# Mutating a nanobody against an Ssl1-like domain-containing protein

The target is an Ssl1-like domain-containing protein from Eumetazoa.

Target sequence: GIPLKRLYDFNRVFEHHGQVRLGMMRHLYVVVDGSRTMEDQDLKPNRLTCTLKLLEYFVEEYFDQNPISQIGIIVTKSKRAEKLTELSGNPRKHIASLKKAVDMTCHGEPSLYNSLSIAMQTLKLVFYIYYL

Starting nanobody, numbered sequentially along the chain: QVKLEESGGGLVQAGRSLRLSCAASEHPFSNYGMGWFRQAPGKERESVAVIDSSGSRTSYADSVKGRFTISRDNAKKTLYLQMNSLKPEDTAVYYCAATHVDDPLDESWGQGTQVTVSS

Computed backbone of the complex, before any changes:
Amino acid sequence: GIPLKRLYDFNRVFEHHGQVRLGMMRHLYVVVDGSRTMEDQDLKPNRLTCTLKLLEYFVEEYFDQNPISQIGIIVTKSKRAEKLTELSGNPRKHIASLKKAVDMTCHGEPSLYNSLSIAMQTLKLVFYIYYL
Amino acid sequence: QVKLEESGGGLVQAGRSLRLSCAASEHPFSNYGMGWFRQAPGKERESVAVIDSSGSRTSYADSVKGRFTISRDNAKKTLYLQMNSLKPEDTAVYYCAATHVDDPLDESWGQGTQVTVSS
Repeated sequence: GIPLKRLYDFNRVFEHHGQVRLGMMRHLYVVVDGSRTMEDQDLKPNRLTCTLKLLEYFVEEYFDQNPISQIGIIVTKSKRAEKLTELSGNPRKHIASLKKAVDMTCHGEPSLYNSLSIAMQTLKLVFYIYYL
Repeated sequence: QVKLEESGGGLVQAGRSLRLSCAASEHPFSNYGMGWFRQAPGKERESVAVIDSSGSRTSYADSVKGRFTISRDNAKKTLYLQMNSLKPEDTAVYYCAATHVDDPLDESWGQGTQVTVSS
């Protein structure tokens, strides 16, 4: 099946950054697993493609409910992490990048640590991480 | 510096209406998502209504749905809040806020306008 997805509220870890608008404006980082096991075909056509298509749907629904929020997308593979998209409130930027990402090569193992490091570079923002 | 200035607050009887305005200066208004927030004495500031940069998507707090309408006029660089069927629990200082679509650190707040709803 699809790996469990979790929404992490890092406010308690980073509450010393002075973020006071947790329930008002939200910045969400989504971490996509691009590791080797995501090419498995127990989901059609494989786990990665299924995940990316679900994420397209999630992005649209998220912005319908949270129109002034921002999403950033991170891909982790080969024990590294990199931004697929920058934090942005424009859903079309994310959807375009997700459509291109269907062609990515799955490789190595994920790194949650490096994914969190990228997310933490955005100081003074309230953010959530959703691992796919 | 980006400046936001609220107006239209005041004292009003329950059941009546008010319209708040927020004028923006010194920046391209069309690149900002906007919102109205409120803070009652002794309470935390809460989101009331938000609207995306184009005006096509809105979201409301449950307590104001059906009574309040957020809107914007990008040519006039103005944000509005139409508040109908006001209740005493709507009493608060109302703040206008703006956040840049592509720059999460570009966030501005107005000074607030008092709305007091008497029974």

All structures and outcomes described here came from computational predictions, and none was measured in an experiment.

1. The first variant changed S to Q at position 59 in CDR2 and L to Y at position 105 in CDR3. S59 had hydrogen-bonded to the backbone of the target's Q65 and rested against its P67, while L105 had touched the target's L125. The variant was predicted to bind better and became the current lead. Q59 lay against the target's Q65 and P67, and Y105 kept the L125 contact while adding a hydrogen bond to the backbone of the target's L123. Tyrosine's combination of a nonpolar ring and a hydroxyl may have helped, although either mutation could have supplied the gain.

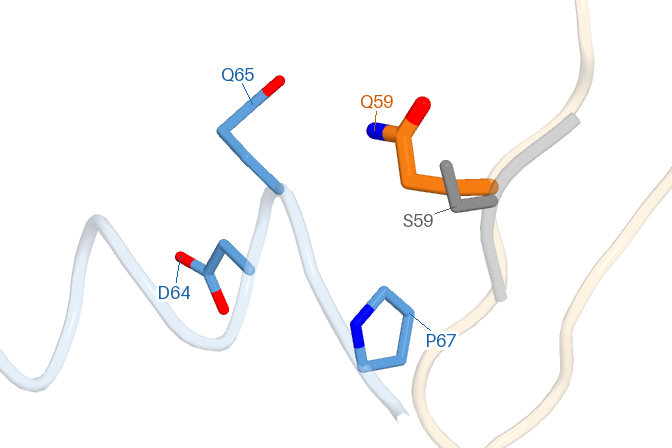
S to Q at position 59 beside target residues D64, Q65 and P67, with the old side chain in gray, the new one in orange and the target's residues in blue. Throughout, dashed lines are the polar contacts of just the one model drawn; a bond that most other predictions lack is treated as absent in the text.

2. Next came R to Y at position 57 in CDR2. R57 had formed salt bridges with the target's E60 and D64 and leaned on its F63 and P67. This mutation was predicted to diminish binding sharply, so the current lead stayed. The variant could not be placed reliably on the target. A neutral tyrosine cannot form salt bridges, which suggested that the acidic pair needed a positive partner.

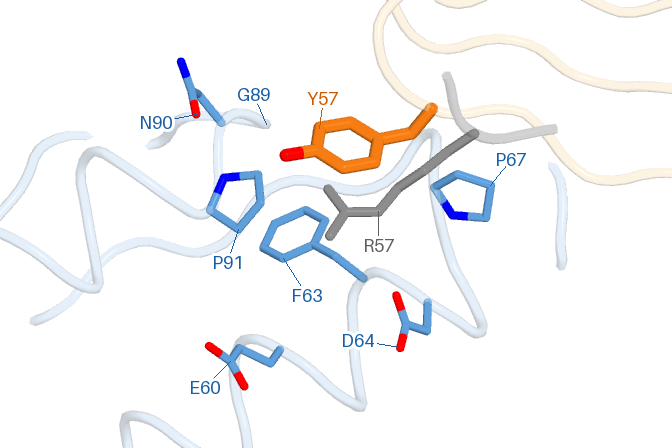
R to Y at position 57, with target residues including E60, F63, D64 and P67.

3. In CDR3, E was changed to I at position 107. E107 had paired with the target's R21 in the starting design but had no consistent contact in the current lead. The variant ranked about the same and was not kept. I107 touched the target's M25, and the contacts of the binder's Q59 and Y105 shifted. The added nonpolar contact apparently offered little net benefit.

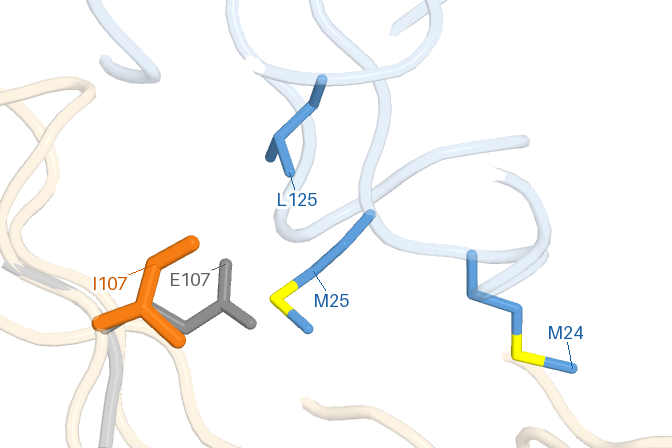
E to I at position 107, near target residues M24, M25 and L125.

4. This variant combined R to S at position 57 with D to N at position 103 in CDR3. R57 had bridged the target's E60 and D64, whereas D103 had only grazed its Q70. The pair ranked far worse and was dropped. No dependable binding arrangement emerged. Serine is short and uncharged, so the loss of the salt bridges was a likely cause, though the effect of N103 could not be separated.

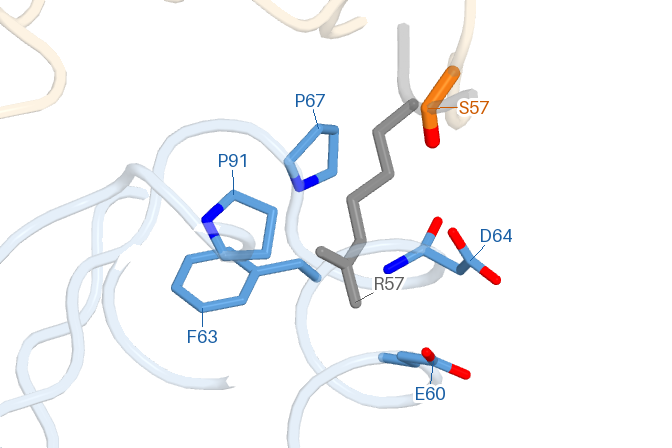
R to S at position 57, with target residues E60, F63, D64, P67 and P91.

5. Two CDR3 neighbors changed together, P to E at position 104 and Y to L at position 105. P104 had sat against the target's Q70, L87 and L125, and Y105 had touched its L125 and bonded to its L123 backbone. Predicted binding was much worse, and neither mutation was kept. The variant's position on the target was uncertain. Glutamate may have loosened the loop and brought charge among leucines, while leucine at 105 lacked tyrosine's hydroxyl.

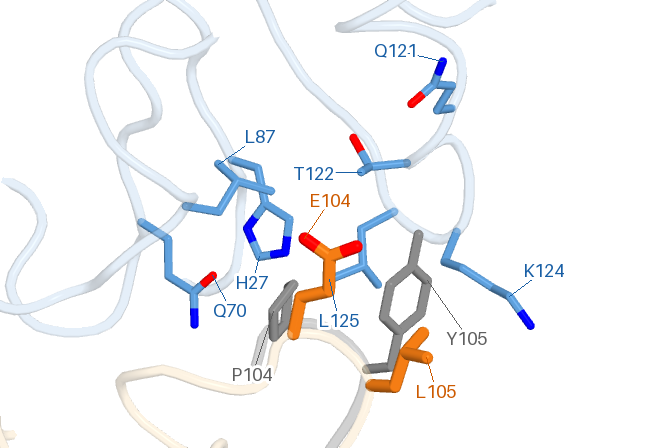
P to E at position 104 and Y to L at position 105, with target residues including H27, Q70, L87 and L125.

6. The next mutations were G to I at position 33 in CDR1 and P to F at position 104. G33 had just brushed the target's I68, and P104 had contacted its Q70, L87 and L125. Together they were predicted to destabilize the complex greatly, leaving the current lead in place. The model found no convincing fit. Both mutations added bulk and replaced residues with unusual backbone preferences, so crowding or altered loop shape could have been responsible.

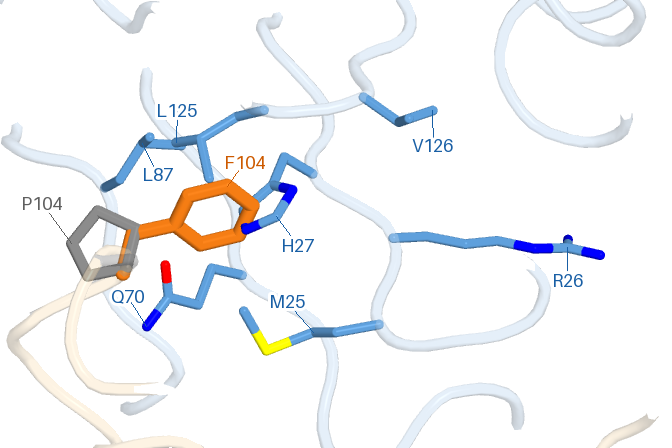
P to F at position 104, overlaid on the earlier design's pose, with target residues including H27, Q70, L87 and L125.

7. Within CDR2, D to G at position 52 was paired with R to A at position 57. D52 had rested on the target's P67, which R57 also touched while holding the target's E60 and D64. The variant was predicted to bind far worse and was set aside. Its placement was unresolved. Removing most of both side chains probably cost packing as well as charge pairing.

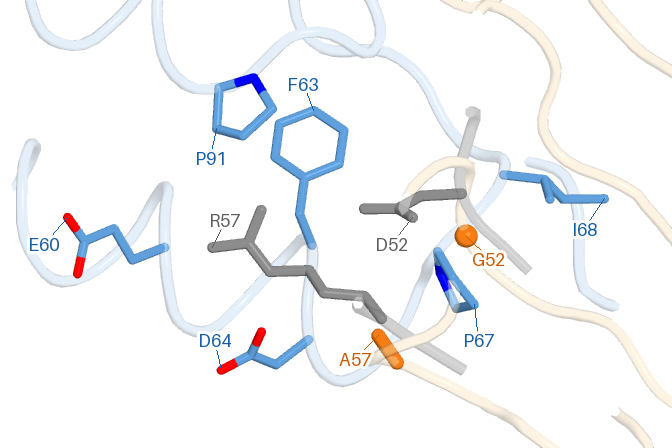
R to A at position 57 and D to G at position 52, with target residues including E60, D64, P67 and I68.

8. Another variant carried R to I at position 57 and Y to F at position 105. R57 had supplied the salt bridges to the target's E60 and D64, and Y105 had engaged its L125 and the backbone of its L123. This combination ranked far below the current lead and was discarded. No trustworthy interface was obtained. Both replacements were nonpolar, but losing the arginine had already been costly by itself, so the result said little about the tyrosine hydroxyl.

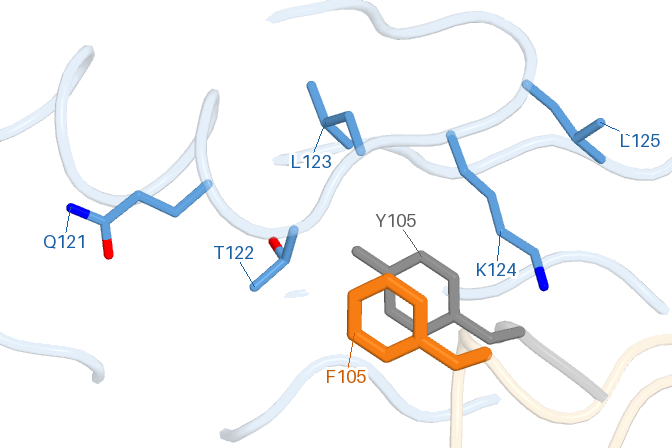
Y to F at position 105, alongside target residues Q121 through L125.

9. P to L at position 28 in CDR1 was tried with D to N at position 52. P28 had made no lasting contact with the target, and D52 had touched its P67. The pair was predicted to boost binding and became the current lead. L28 still had no steady partner, N52 stayed on the target's P67, and the binder's R57 lost its own contact with that proline. These contacts did not explain the gain. Removing a negative charge near an acidic part of the target was one possibility.

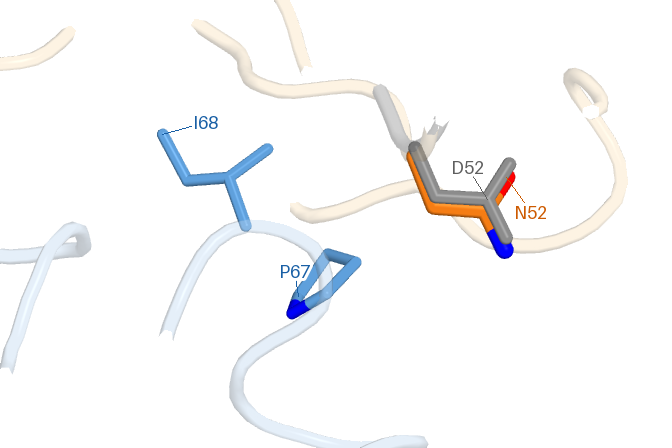
D to N at position 52, beside target residues P67 and I68.

10. The following variant joined R to Y at position 57 with Y to W at position 105. In the current lead, R57 had contacted the target's E60, D64 and F63, and Y105 had lain against its L125. A large drop in binding was predicted, and both mutations were rejected. The model could not settle on an arrangement. Tyrosine at 57 had done similar damage alone, so the merit of tryptophan remained unknown.

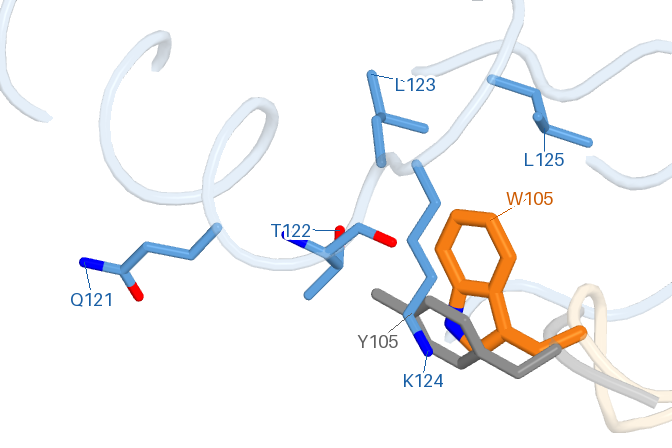
Y to W at position 105, alongside target residues Q121 through L125.

11. Here the mutations were V to S at position 50 in CDR2 and D to L at position 102 in CDR3. V50 had nestled against the target's M24, P67 and I68, while D102 had made a hydrogen bond to its S88 and a salt bridge with its K93. The variant ranked much worse, so the current lead was unchanged. Its binding geometry was unclear. Putting a polar group on a nonpolar patch and a nonpolar group beside polar partners plausibly created mismatches at both sites.

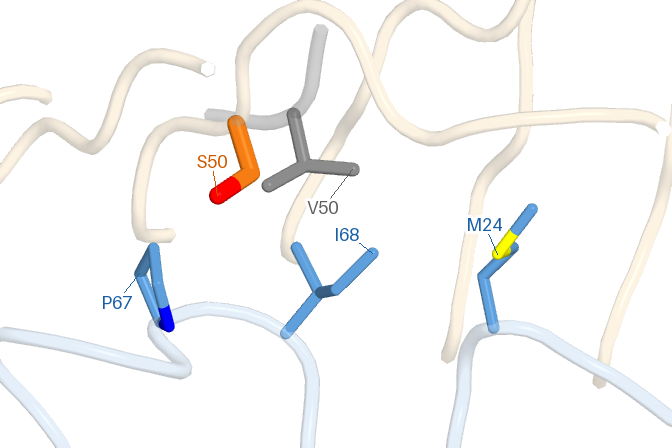
V to S at position 50, facing target residues M24, P67 and I68.

12. Position 50 was changed again, V to L, together with Q to H at position 59. V50 had touched the target's M24, P67 and I68, and Q59 had lain on its Q65 and P67 while bonding to its D64 backbone. These mutations were predicted to stabilize the complex and were carried forward. L50 retained the target's P67 and I68, and H59 retained its Q65 and P67. The hydrogen bond disappeared, as did contacts from the binder's positions 47 and 50 to the target's M24. A larger nonpolar side chain or a flat ring may have fitted more snugly, but the contacts offered no clear explanation.

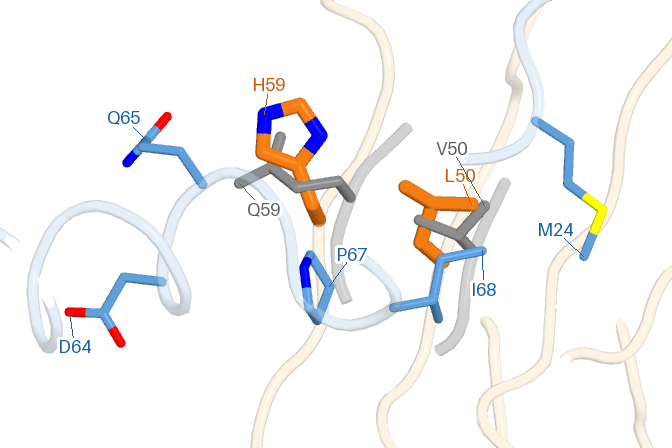
Q to H at position 59 and V to L at position 50, with target residues M24, D64, Q65, P67 and I68.

13. A single mutation followed in CDR3, T to F at position 99. T99 had touched only the target's I68. The variant was predicted to bind better and took over as the current lead. F99 kept that contact and reached the target's L22 and R26. Elsewhere, the binder's F37 met the target's L22, its Y105 packed against the target's L123, and its D102 replaced its H100 in a backbone hydrogen bond to the target's Q70. The large ring probably filled space that threonine had left open.

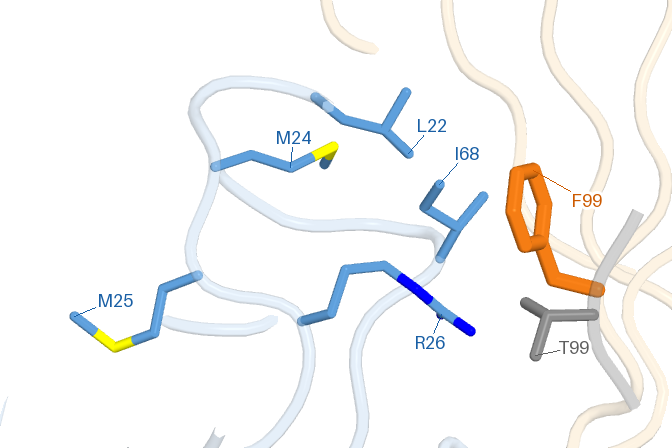
T to F at position 99, with target residues L22, M24, M25, R26 and I68.

14. F to I at position 99 was then combined with Y to L at position 105. F99 had spanned the target's L22, R26 and I68, and Y105 had covered its L123 and L125 while bonding to its K124 backbone. The variant ranked far worse and was not adopted. I99 touched only the target's I68, and L105 only its L125. The backbone bond to the target's Q70 moved back from the binder's D102 to H100. Nonpolar character alone appeared insufficient without the reach of the rings, although the loss could not be divided between the two positions.

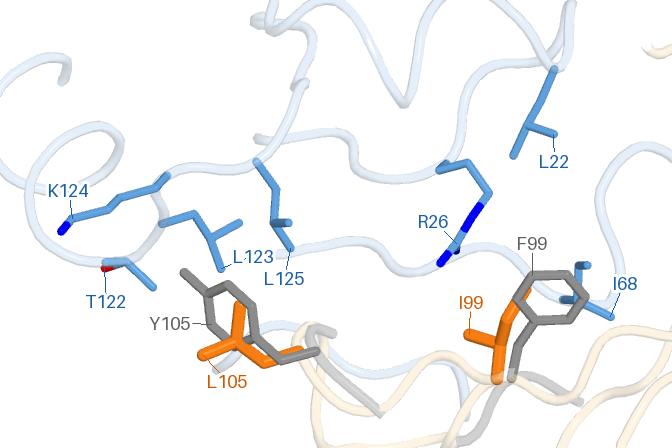
Y to L at position 105 and F to I at position 99, with target residues including L22, R26, I68, L123 and L125.

15. This variant paired R to Y at position 57 with P to E at position 104. R57 had formed salt bridges with the target's E60 and D64, bonded to the E60 backbone and pressed against F63 and D64, while P104 had touched the target's L123. The mutations were predicted to diminish binding greatly, and the current lead stood. Y57 hydrogen-bonded to the target's E60 and still lay against its F63 and D64. E104 sat against the target's H27 and L125, and the binder's Y105 stopped packing on the target's L123. A neutral hydrogen bond was probably a poor substitute for the salt bridges, though E104 may also have contributed.

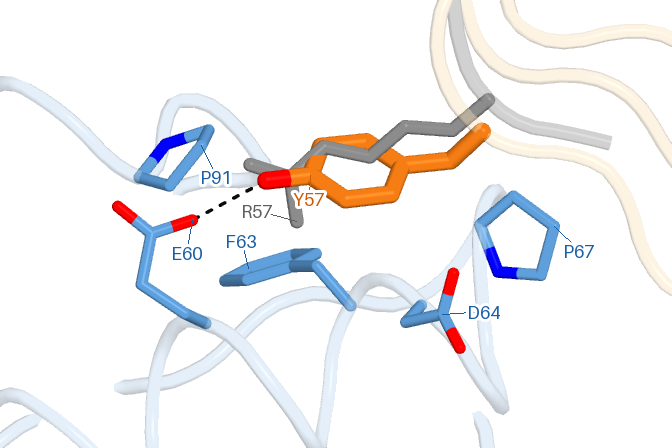
R to Y at position 57, with target residues E60, F63, D64, P67 and P91.

The best design overall was variant 13, which ranked far better than the start and had a confidently predicted interface. It carried L28, L50, N52, H59, F99 and Y105.

Final nanobody sequence: QVKLEESGGGLVQAGRSLRLSCAASEHLFSNYGMGWFRQAPGKERESVALINSSGSRTHYADSVKGRFTISRDNAKKTLYLQMNSLKPEDTAVYYCAAFHVDDPYDESWGQGTQVTVSS

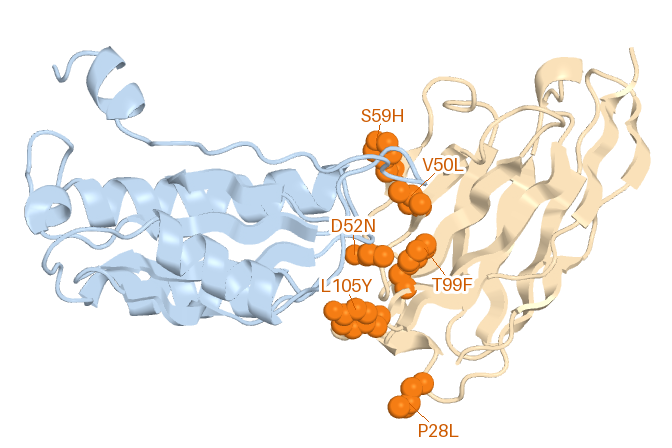
The whole final complex, with the target in pale blue, the binder in pale orange and the side chains that differ from the start as orange spheres.

In CDR2, the predictions favored a long, positively charged side chain at position 57, facing the target's E60 and D64. Every variant that replaced this arginine ranked far worse. They also favored a nonpolar residue at position 50 against the target's M24, P67 and I68, with N52 and H59 resting on its P67, although none of these three was tested alone.

In CDR3, the predictions favored phenylalanine at position 99, reaching the target's L22, R26 and I68, with framework residues F37 and W109 also meeting that L22. Tyrosine at position 105 suited the target's L123 to L125 stretch by offering both packing and a hydrogen bond. The binder's V101 and D102 tied the loop to the target's Q70, S88 and G89 through hydrogen bonds, several from the backbone, and P104 likely helped hold its shape.

The clearest change to avoid was removing the charge at position 57. On evidence from paired mutations only, the predictions also disfavored a small polar residue at 50, a nonpolar one at 102, replacing the proline at 104, and exchanging the rings at 99 and 105 for smaller aliphatic side chains.